The target is small ribosomal subunit protein uS8 from Syntrophotalea carbinolica.

Target sequence: MAMTDPIADMLTRIRNAGLAKHQKCDMPASNVKLAIVNVLKELGYIKNFKQISDDKQGILRIYLKFDNENKHIIHAIDRVSTPGCRVYVGKDEIPVVKNGLGNAILSTSKGVMHDAAAREAQLGGEVLCSVW

Starting minibinder sequence: DPLYEEAEGYIKEVEAILAKPLSEDEEEIEERLELAARGRKVFLRYEARVRRMRESGDKNYEDYVDKLFEFRKKLLKLNDETAEMEKARRRNQ

Predicted starting complex, target first:
């Protein structure tokens, strides 16, 4: 199951680590995971991340962020486009997450970016996940 | 910065409302709905400013991000409480 959708596996690991109040979580690295996590850091949903070298593709380590009540900053993070049901949108169809309080992360011709960046660039693409 | 001050002022308005006990009064529910709608507009402008600060390397970026998530947290709580008040009112009608 997780091997057929590595992005969904990443999101589940983040969600579970946040519920468990773990300061970090690890997973096998990939270019798309690094791109998504970079967007999450840029939006302030995670504290930081790094790639740790091993003899394979490397390990992605994500440092989670908690508020002053020790609650995970990420309230929800969900897979949208899946291998079994891809979701593509045009520039005028970019979803609004949680009435504008959250974000969508898209894969576009100019790379992986958040919804506001895609709207500004007038780019549609595949909606990878949503976060709020 | 006027936008930062506007965000702070809004957060304080919401904190004052959240300090009140929940009620089923229709006017109080409407007040909360109007406050939330106004806050969404301020939030979007504030979020856009934070994005520009990140792109420009502004030294105050981290403080603005912290305020952004504080702002978001207050809006979510306001929305959750308002929904609970609406639900309770319908149950007692």
């Amino acid at each position: 199951m997780a091997m057929t959708d590595p992005i969904a596996d990443m999101l589940t690991r983040i969600r579970n680590a946040g519920l468990a109040k773990h300061q970090k979580c690890d997973m096998p690295a990939s270019n798309v995971k690094l791109a998504i996590v970079n967007v999450l850091k840029e939006l302030g949903y995670i504290k930081n991340f790094k790639q740790i070298s091993d003899d394979k593709q490397g390990i992605l380590r994500i440092y989670l962020k908690f508020d002053n009540e020790n609650k995970h900053i990420i309230h929800a993070i969900d897979r949208v486009s899946t291998p079994g049901c891809r979701v593509y949108v045009g520039k005028d169809e970019i979803p609004v997450v949680k009435n504008g309080l959250g974000n969508a992360i898209l894969s576009t011709s100019k790379g992986v970016m958040h919804d506001a960046a895609a709207r500004e660039a007038q780019l549609g693409g595949e909606v990878l996940c949503s976060v709020w | 910065d006027p936008l930062y001050e506007e965000a702070e002022g809004y957060i304080k308005e919401v904190e004052a409302i959240l300090a009140k006990p929940l009620s089923e009064d229709e006017e109080e529910i409407e007040e909360r709905l109007e406050l939330a709608a106004r806050g969404r507009k301020v939030f979007l402008r504030y979020e856009a400013r934070v994005r520009r600060m990140r792109e420009s390397g502004d030294k105050n970026y981290e403080d603005y991000v912290d305020k952004l998530f504080e702002f978001r947290k207050k809006l979510l709580k306001l929305n959750d409480e308002t929904a609970e008040m609406e639900k309770a009112r319908r149950r007692n009608q």

All structures and binding outcomes described here are computed predictions, not laboratory measurements.

What happens when R51A trims an arginine in the binder's second helix to alanine?

Result: The mutant is predicted to bind worse than the starting design. R51 rests against the target's H114, whereas the alanine version cannot be placed reliably on the target. The long side chain probably supplies a contact that a methyl group cannot reach. The starting design remains the running best.

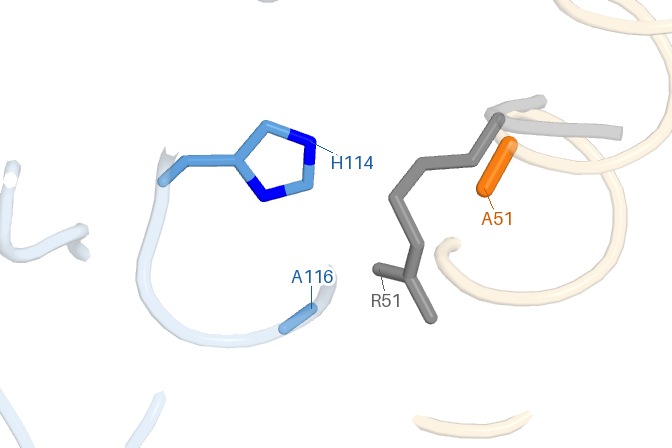
R51A beside target H114 and A116, with the old side chain in gray, the new one in orange and target residues in blue. The close-ups each come from a single predicted structure, whose polar contacts are dashed; only those that persist from model to model count as bonds in the text.

How does the binder fare with L75D, which puts an acid in place of a leucine in its third helix?

Result: Computed binding goes down. L75 lies against the target's L101, and with aspartate no dependable bound arrangement emerges. A likely reason is that a charged group gives up favorable contact with water when pressed against a leucine. L75 stays.

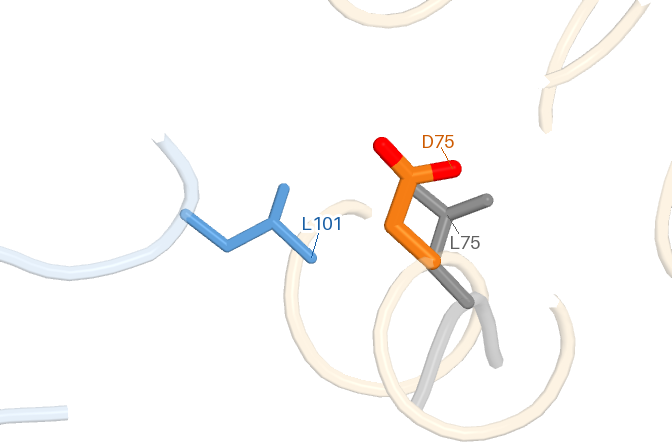
L75D and the target's L101.

What follows from Y61R+R72A, a pair of swaps in the third helix?

Result: The pair is predicted to diminish binding greatly. In the running best, Y61 hydrogen-bonds to the backbone of target E42, and R72 to that of target L101. The mutant's position on the target is uncertain, so its contacts cannot be read, and neither swap can be blamed alone. Both are set aside.

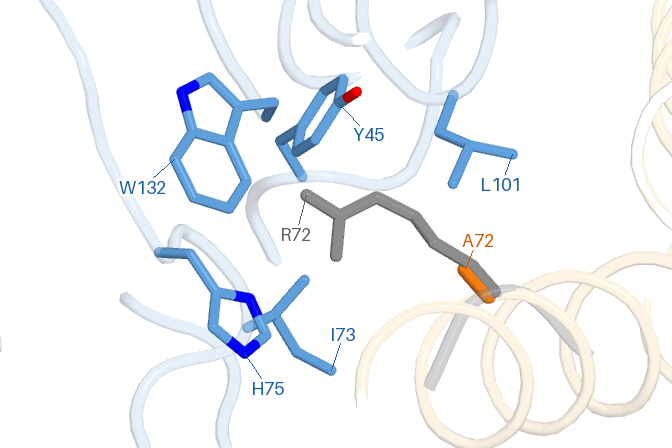
R72A laid onto the earlier design's pose, with target Y45, I73, H75, L101 and W132.

What does F69D do by exchanging an aromatic ring in the third helix for a short acid?

Result: It is predicted to diminish binding. F69 covers the target's G44, Y45 and I73, and the mutant has no clearly defined way of docking. This largely nonpolar patch presumably suits a broad ring better than a small charged group. The swap is dropped.

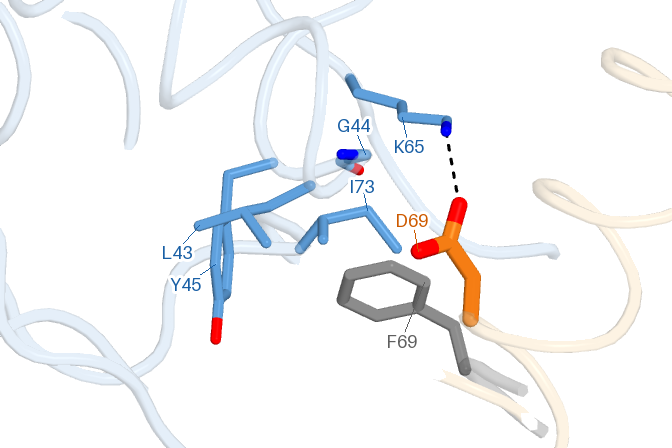
F69D among target L43, G44, Y45, K65 and I73.

How about F43W+L76I, which enlarges a ring in the second helix and reshapes a nonpolar side chain in the third?

Result: Computed binding is about the same. W43 keeps the phenylalanine's contact with target L101 and adds a hydrogen bond to the backbone of target G100. I76 still touches target L101 and W132 but loses K98, while the binder's R72 loses its backbone bond to L101. Gains and losses may cancel, and the starting design stays.

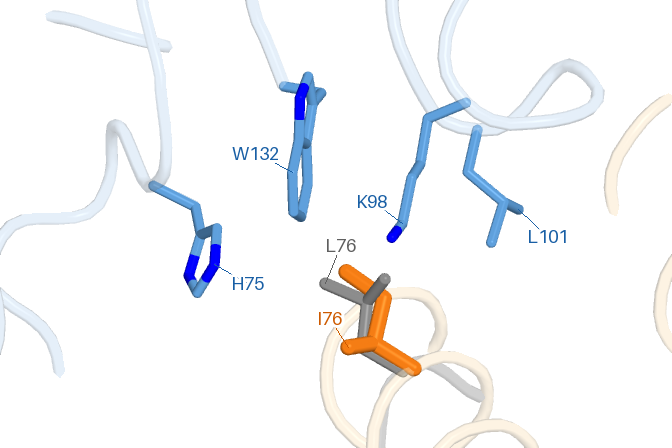
L76I with target H75, K98, L101 and W132.

What comes of V65L, which lengthens a third-helix side chain by one carbon?

Result: The swap is predicted to boost binding. Valine only grazes the target's G44 and K65, while leucine settles against G44. Glycine has no side chain to meet a partner halfway, so the extra reach plausibly closes a gap. V65L enters the running best.

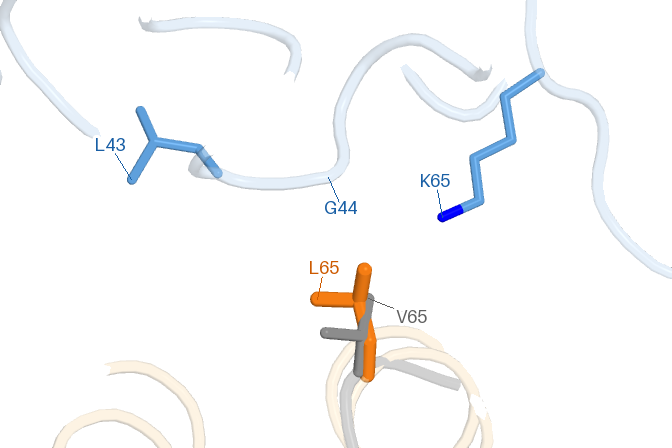
V65L near target L43, G44 and K65.

Where does L65W+L76I lead, with a bulky ring at that same position and isoleucine farther along the helix?

Result: This mutant is predicted to bind far worse. W65 still meets target G44, and I76 retains the leucine's contacts with target K98, L101 and W132. The binder's D80 gains a salt bridge to K98, but its Y61 loses the bond to the backbone of target E42. Tryptophan may be large enough to shift the helix, though the pair does not isolate that effect. Both leucines stay.

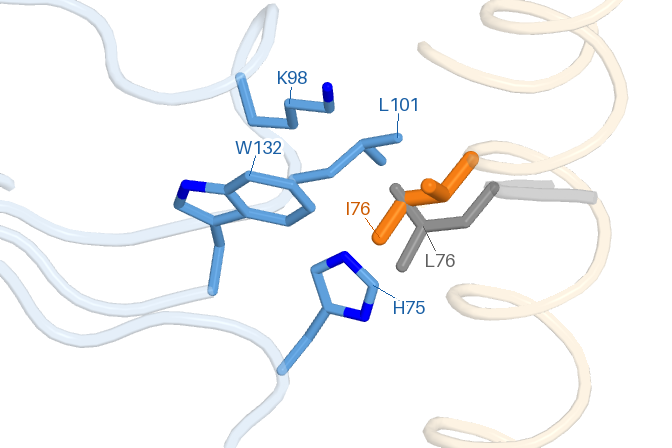
L76I beside target H75, K98, L101 and W132.

What is the effect of F69D+E84Q, which combines the aspartate swap with removal of a charge late in the third helix?

Result: Computed binding goes down sharply. D69 forms a salt bridge with target K65 and touches I73, but gives up the ring's contacts with G44 and Y45. The binder's R72 moves against target Y45, losing its packing with L101 and W132 and its bond to the W132 backbone. Binder position 84 has no lasting contact in either form. The salt bridge apparently cannot make up for the losses, and neither swap is kept.

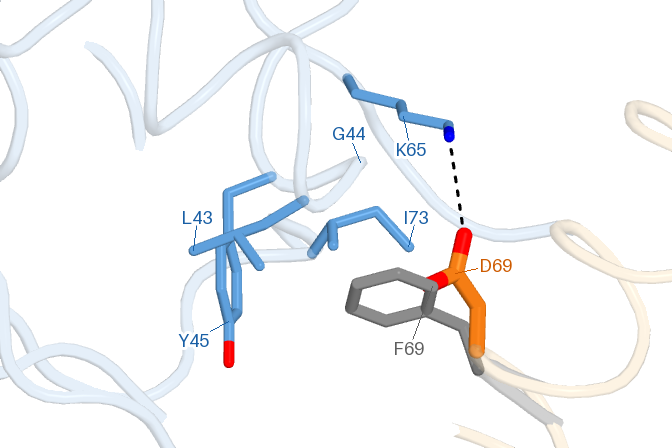
F69D with target L43, G44, Y45, K65 and I73.

Does anything change with E34D, which shortens an acid in the second helix?

Result: Predicted binding is essentially unchanged. Neither glutamate nor aspartate makes consistent contact with the target here, and the charge is preserved, which probably explains the indifference. The running best keeps E34.

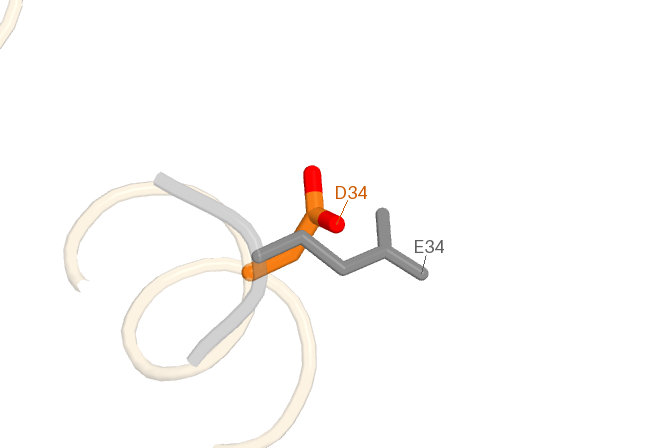
E34D, with no target residue close enough to draw.

How does E26K+F69H compare, reversing a charge in the second helix and placing a polar ring in the third?

Result: The mutant is predicted to bind better. Like phenylalanine, H69 covers target G44, Y45 and I73, and it also hydrogen-bonds to the backbone of L43 and G44. The binder's D66 gains a salt bridge with target K65, while its R72 lets go of target W132. Binder position 26 has no regular partner before or after. Histidine's mix of flat shape and polar nitrogens is an attractive explanation, but the charge reversal could contribute. Both swaps are carried forward.

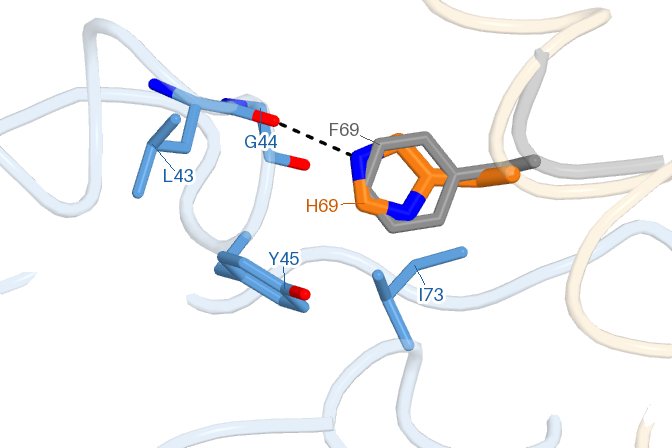
F69H against target L43, G44, Y45 and I73.

What happens when K12A removes a lysine side chain from the first helix?

Result: Computed binding holds roughly level. Neither residue engages the target in a sustained way, suggesting that this position matters little to the interface. The swap is not adopted.

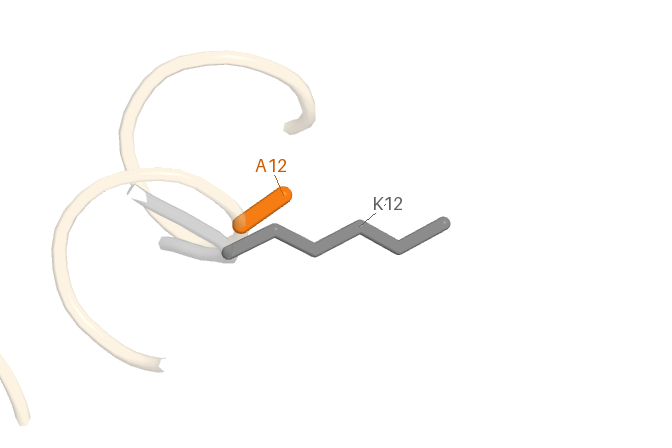
K12A, with no target residue near enough to be shown.

What does E47S+Y61R bring, with serine replacing an acid in the second helix and arginine replacing a tyrosine in the third?

Result: Computed binding goes up. E47 merely brushes target G100 and N103, and S47 has no stable contact. R61 bonds to the backbone of target E42, just as tyrosine does. These contacts do not explain the gain, although a more positive binder may suit nearby target acids such as E42. The swaps share the credit, and both join the running best.

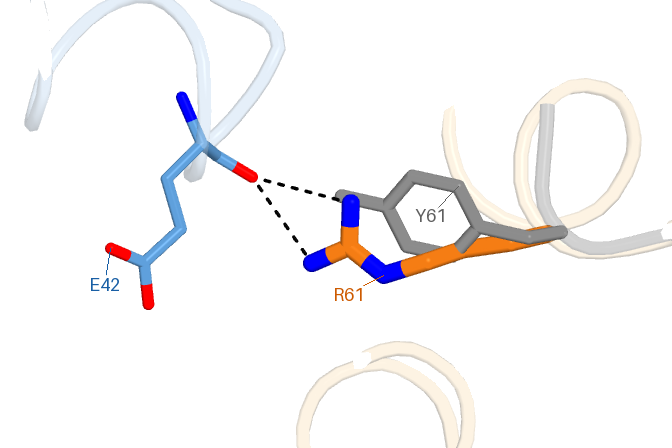
Y61R and the target's E42.

How does R72D play out, turning a long positive side chain in the third helix into a short negative one?

Result: It is predicted to diminish binding severely. In the running best, R72 lies along target Y45 and L101, hydrogen-bonding to Y45 and to the L101 backbone. With aspartate, no trustworthy placement is found. It probably lacks both the reach and the nonpolar surface that this spot favors, and the swap is discarded.

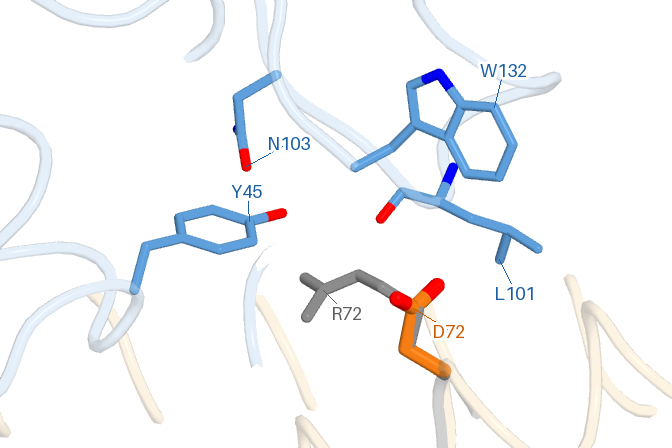
R72D laid onto the earlier design's pose, with target Y45, L101, N103 and W132.

What about F43W+E62D, which pairs the larger second-helix ring with a shorter acid in the third helix?

Result: The mutant is predicted to bind worse. W43 again touches target L101 and adds a bond to the G100 backbone, while D62 loses the glutamate's faint contact with target K65. The binder's R72 trades its hydrogen bond to target Y45 for one to the I73 backbone. Binder L44 also parts from target G100, and binder H69 loses its bond to target G44. The larger ring may unsettle its neighbors, but E62D could also matter. Neither is retained.

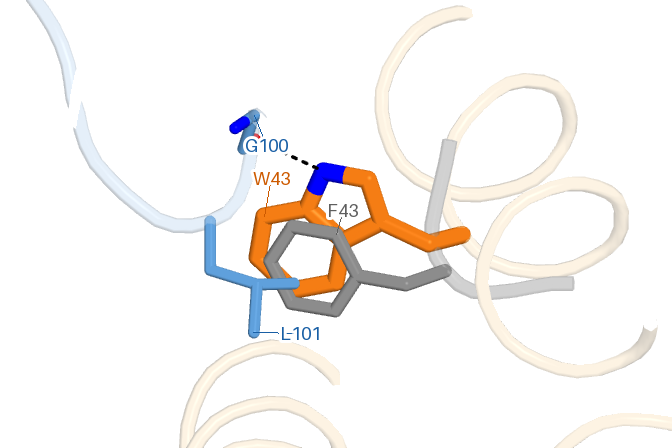
F43W beside target G100 and L101.

What results from R72L, which puts a purely nonpolar side chain in place of the third-helix arginine?

Result: This swap is predicted to boost binding. Leucine gives up the arginine's hydrogen bonds and its contact with target Y45, and sits against target H75 and L101. The binder's K73 gains packing with target D67, while its L76 loses touch with L101. Nonpolar bulk thus appears to matter more at position 72 than charge or hydrogen bonding. R72L becomes part of the running best.

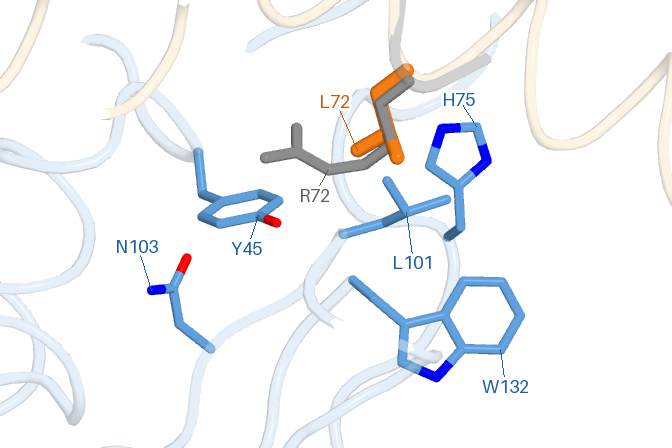
R72L among target Y45, H75, L101, N103 and W132.

How does the binder respond to E55K+R61Y, a charge reversal in the second helix and a return to tyrosine in the third?

Result: Computed binding goes down. E55 sits near the like-charged target E120, and K55 turns that encounter into a salt bridge. Y61 keeps the arginine's bond to the backbone of target E42. The contacts leave the decline unexplained. A preference for arginine at 61 would agree with E47S+Y61R, but that position is never changed alone. E55 and R61 stay.

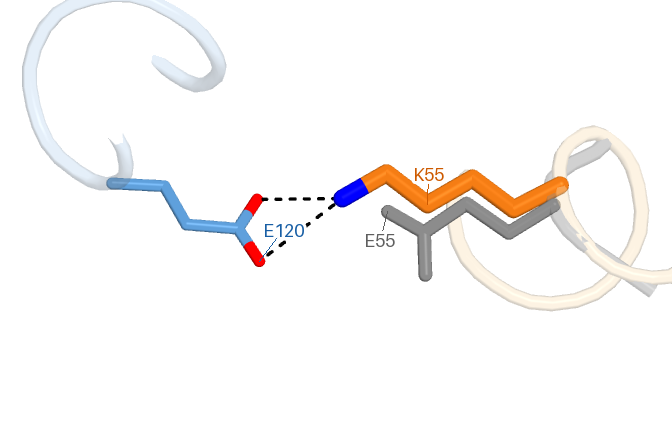
E55K and the target's E120.

What does H69R do by replacing the third-helix histidine with a longer, positively charged side chain?

Result: The mutant is predicted to bind much worse. R69 still contacts target G44, Y45 and I73 and bonds to the L43 backbone, but exchanges the G44 hydrogen bond for one to Y45. In the binder's second helix, L44 and R51 lose their respective contacts with target G100 and A116. Arginine may be too long to fit without disturbing the wider interface. H69 is kept.

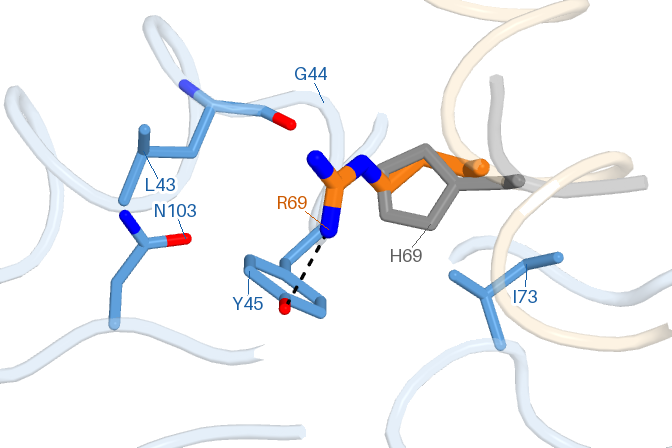
H69R with target L43, G44, Y45, I73 and N103.

What is the outcome of L72S, which makes this third-helix side chain small and polar?

Result: The swap is predicted to diminish binding. Where leucine presses against target H75 and L101, serine hardly reaches L101. Binder K73 loses its packing with target D67, and binder L76 shifts from H75 to L101. Binder R51 gains a salt bridge with target E120, seemingly too little to offset the missing nonpolar bulk. L72 stays.

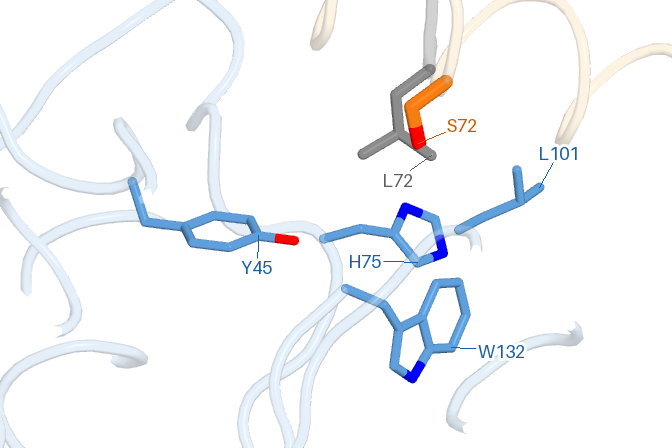
L72S near target Y45, H75, L101 and W132.

The best design overall carries E26K+E47S+Y61R+V65L+F69H+R72L and is predicted to bind far better than the starting design, with a confidently modelled interface.

Final sequence: DPLYEEAEGYIKEVEAILAKPLSEDKEEIEERLELAARGRKVFLRYSARVRRMRESGDKNREDYLDKLHEFLKKLLKLNDETAEMEKARRRNQ

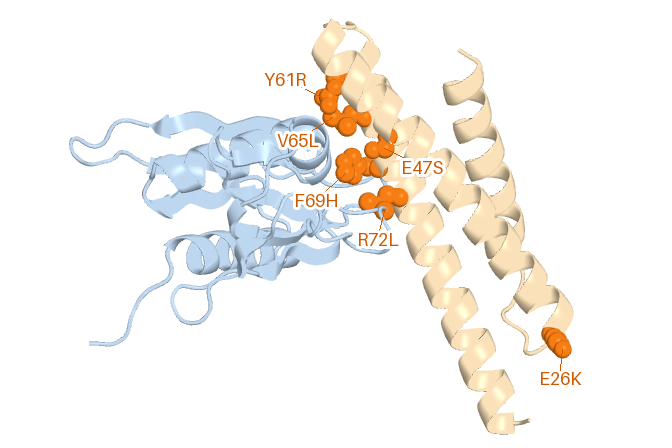
The whole final complex, with the target in pale blue, the binder in pale orange and side chains that differ from the start as orange spheres.

Against this target, the predictions favor a binder whose third helix covers two patches, with support from the second helix. At the patch formed by target L43, G44, Y45 and I73, they favor leucine at binder position 65 and a compact ring at 69. Histidine there offers both packing and backbone hydrogen bonds, although its gain is seen only together with E26K.

Around target L101, H75 and W132, the predictions favor nonpolar side chains. Binder F43, L72 and L75 surround L101, while binder L76 meets H75, K98 and W132. Leucine is the preferred residue among those tried at 72, even though arginine can form hydrogen bonds there.

Long or charged side chains complete the modelled interface. Binder R40 meets target N99, binder R51 rests on target A116, and binder R54 and R61 engage target E42. Salt bridges also join binder D66 to target K65, and binder K73 to target D67 and E69. Of these binder positions, only 51 is tested alone.

The predictions disfavor aspartate at binder positions 69, 72 and 75, small side chains at 51 and 72, and arginine at 69. Tryptophan at 43 or 65 brings no benefit in the pairs tried, and lone swaps away from the interface make little difference. Several mutants gain a salt bridge or hydrogen bond while computed binding goes down, so a new polar contact is best weighed against the packing and backbone bonds lost around it.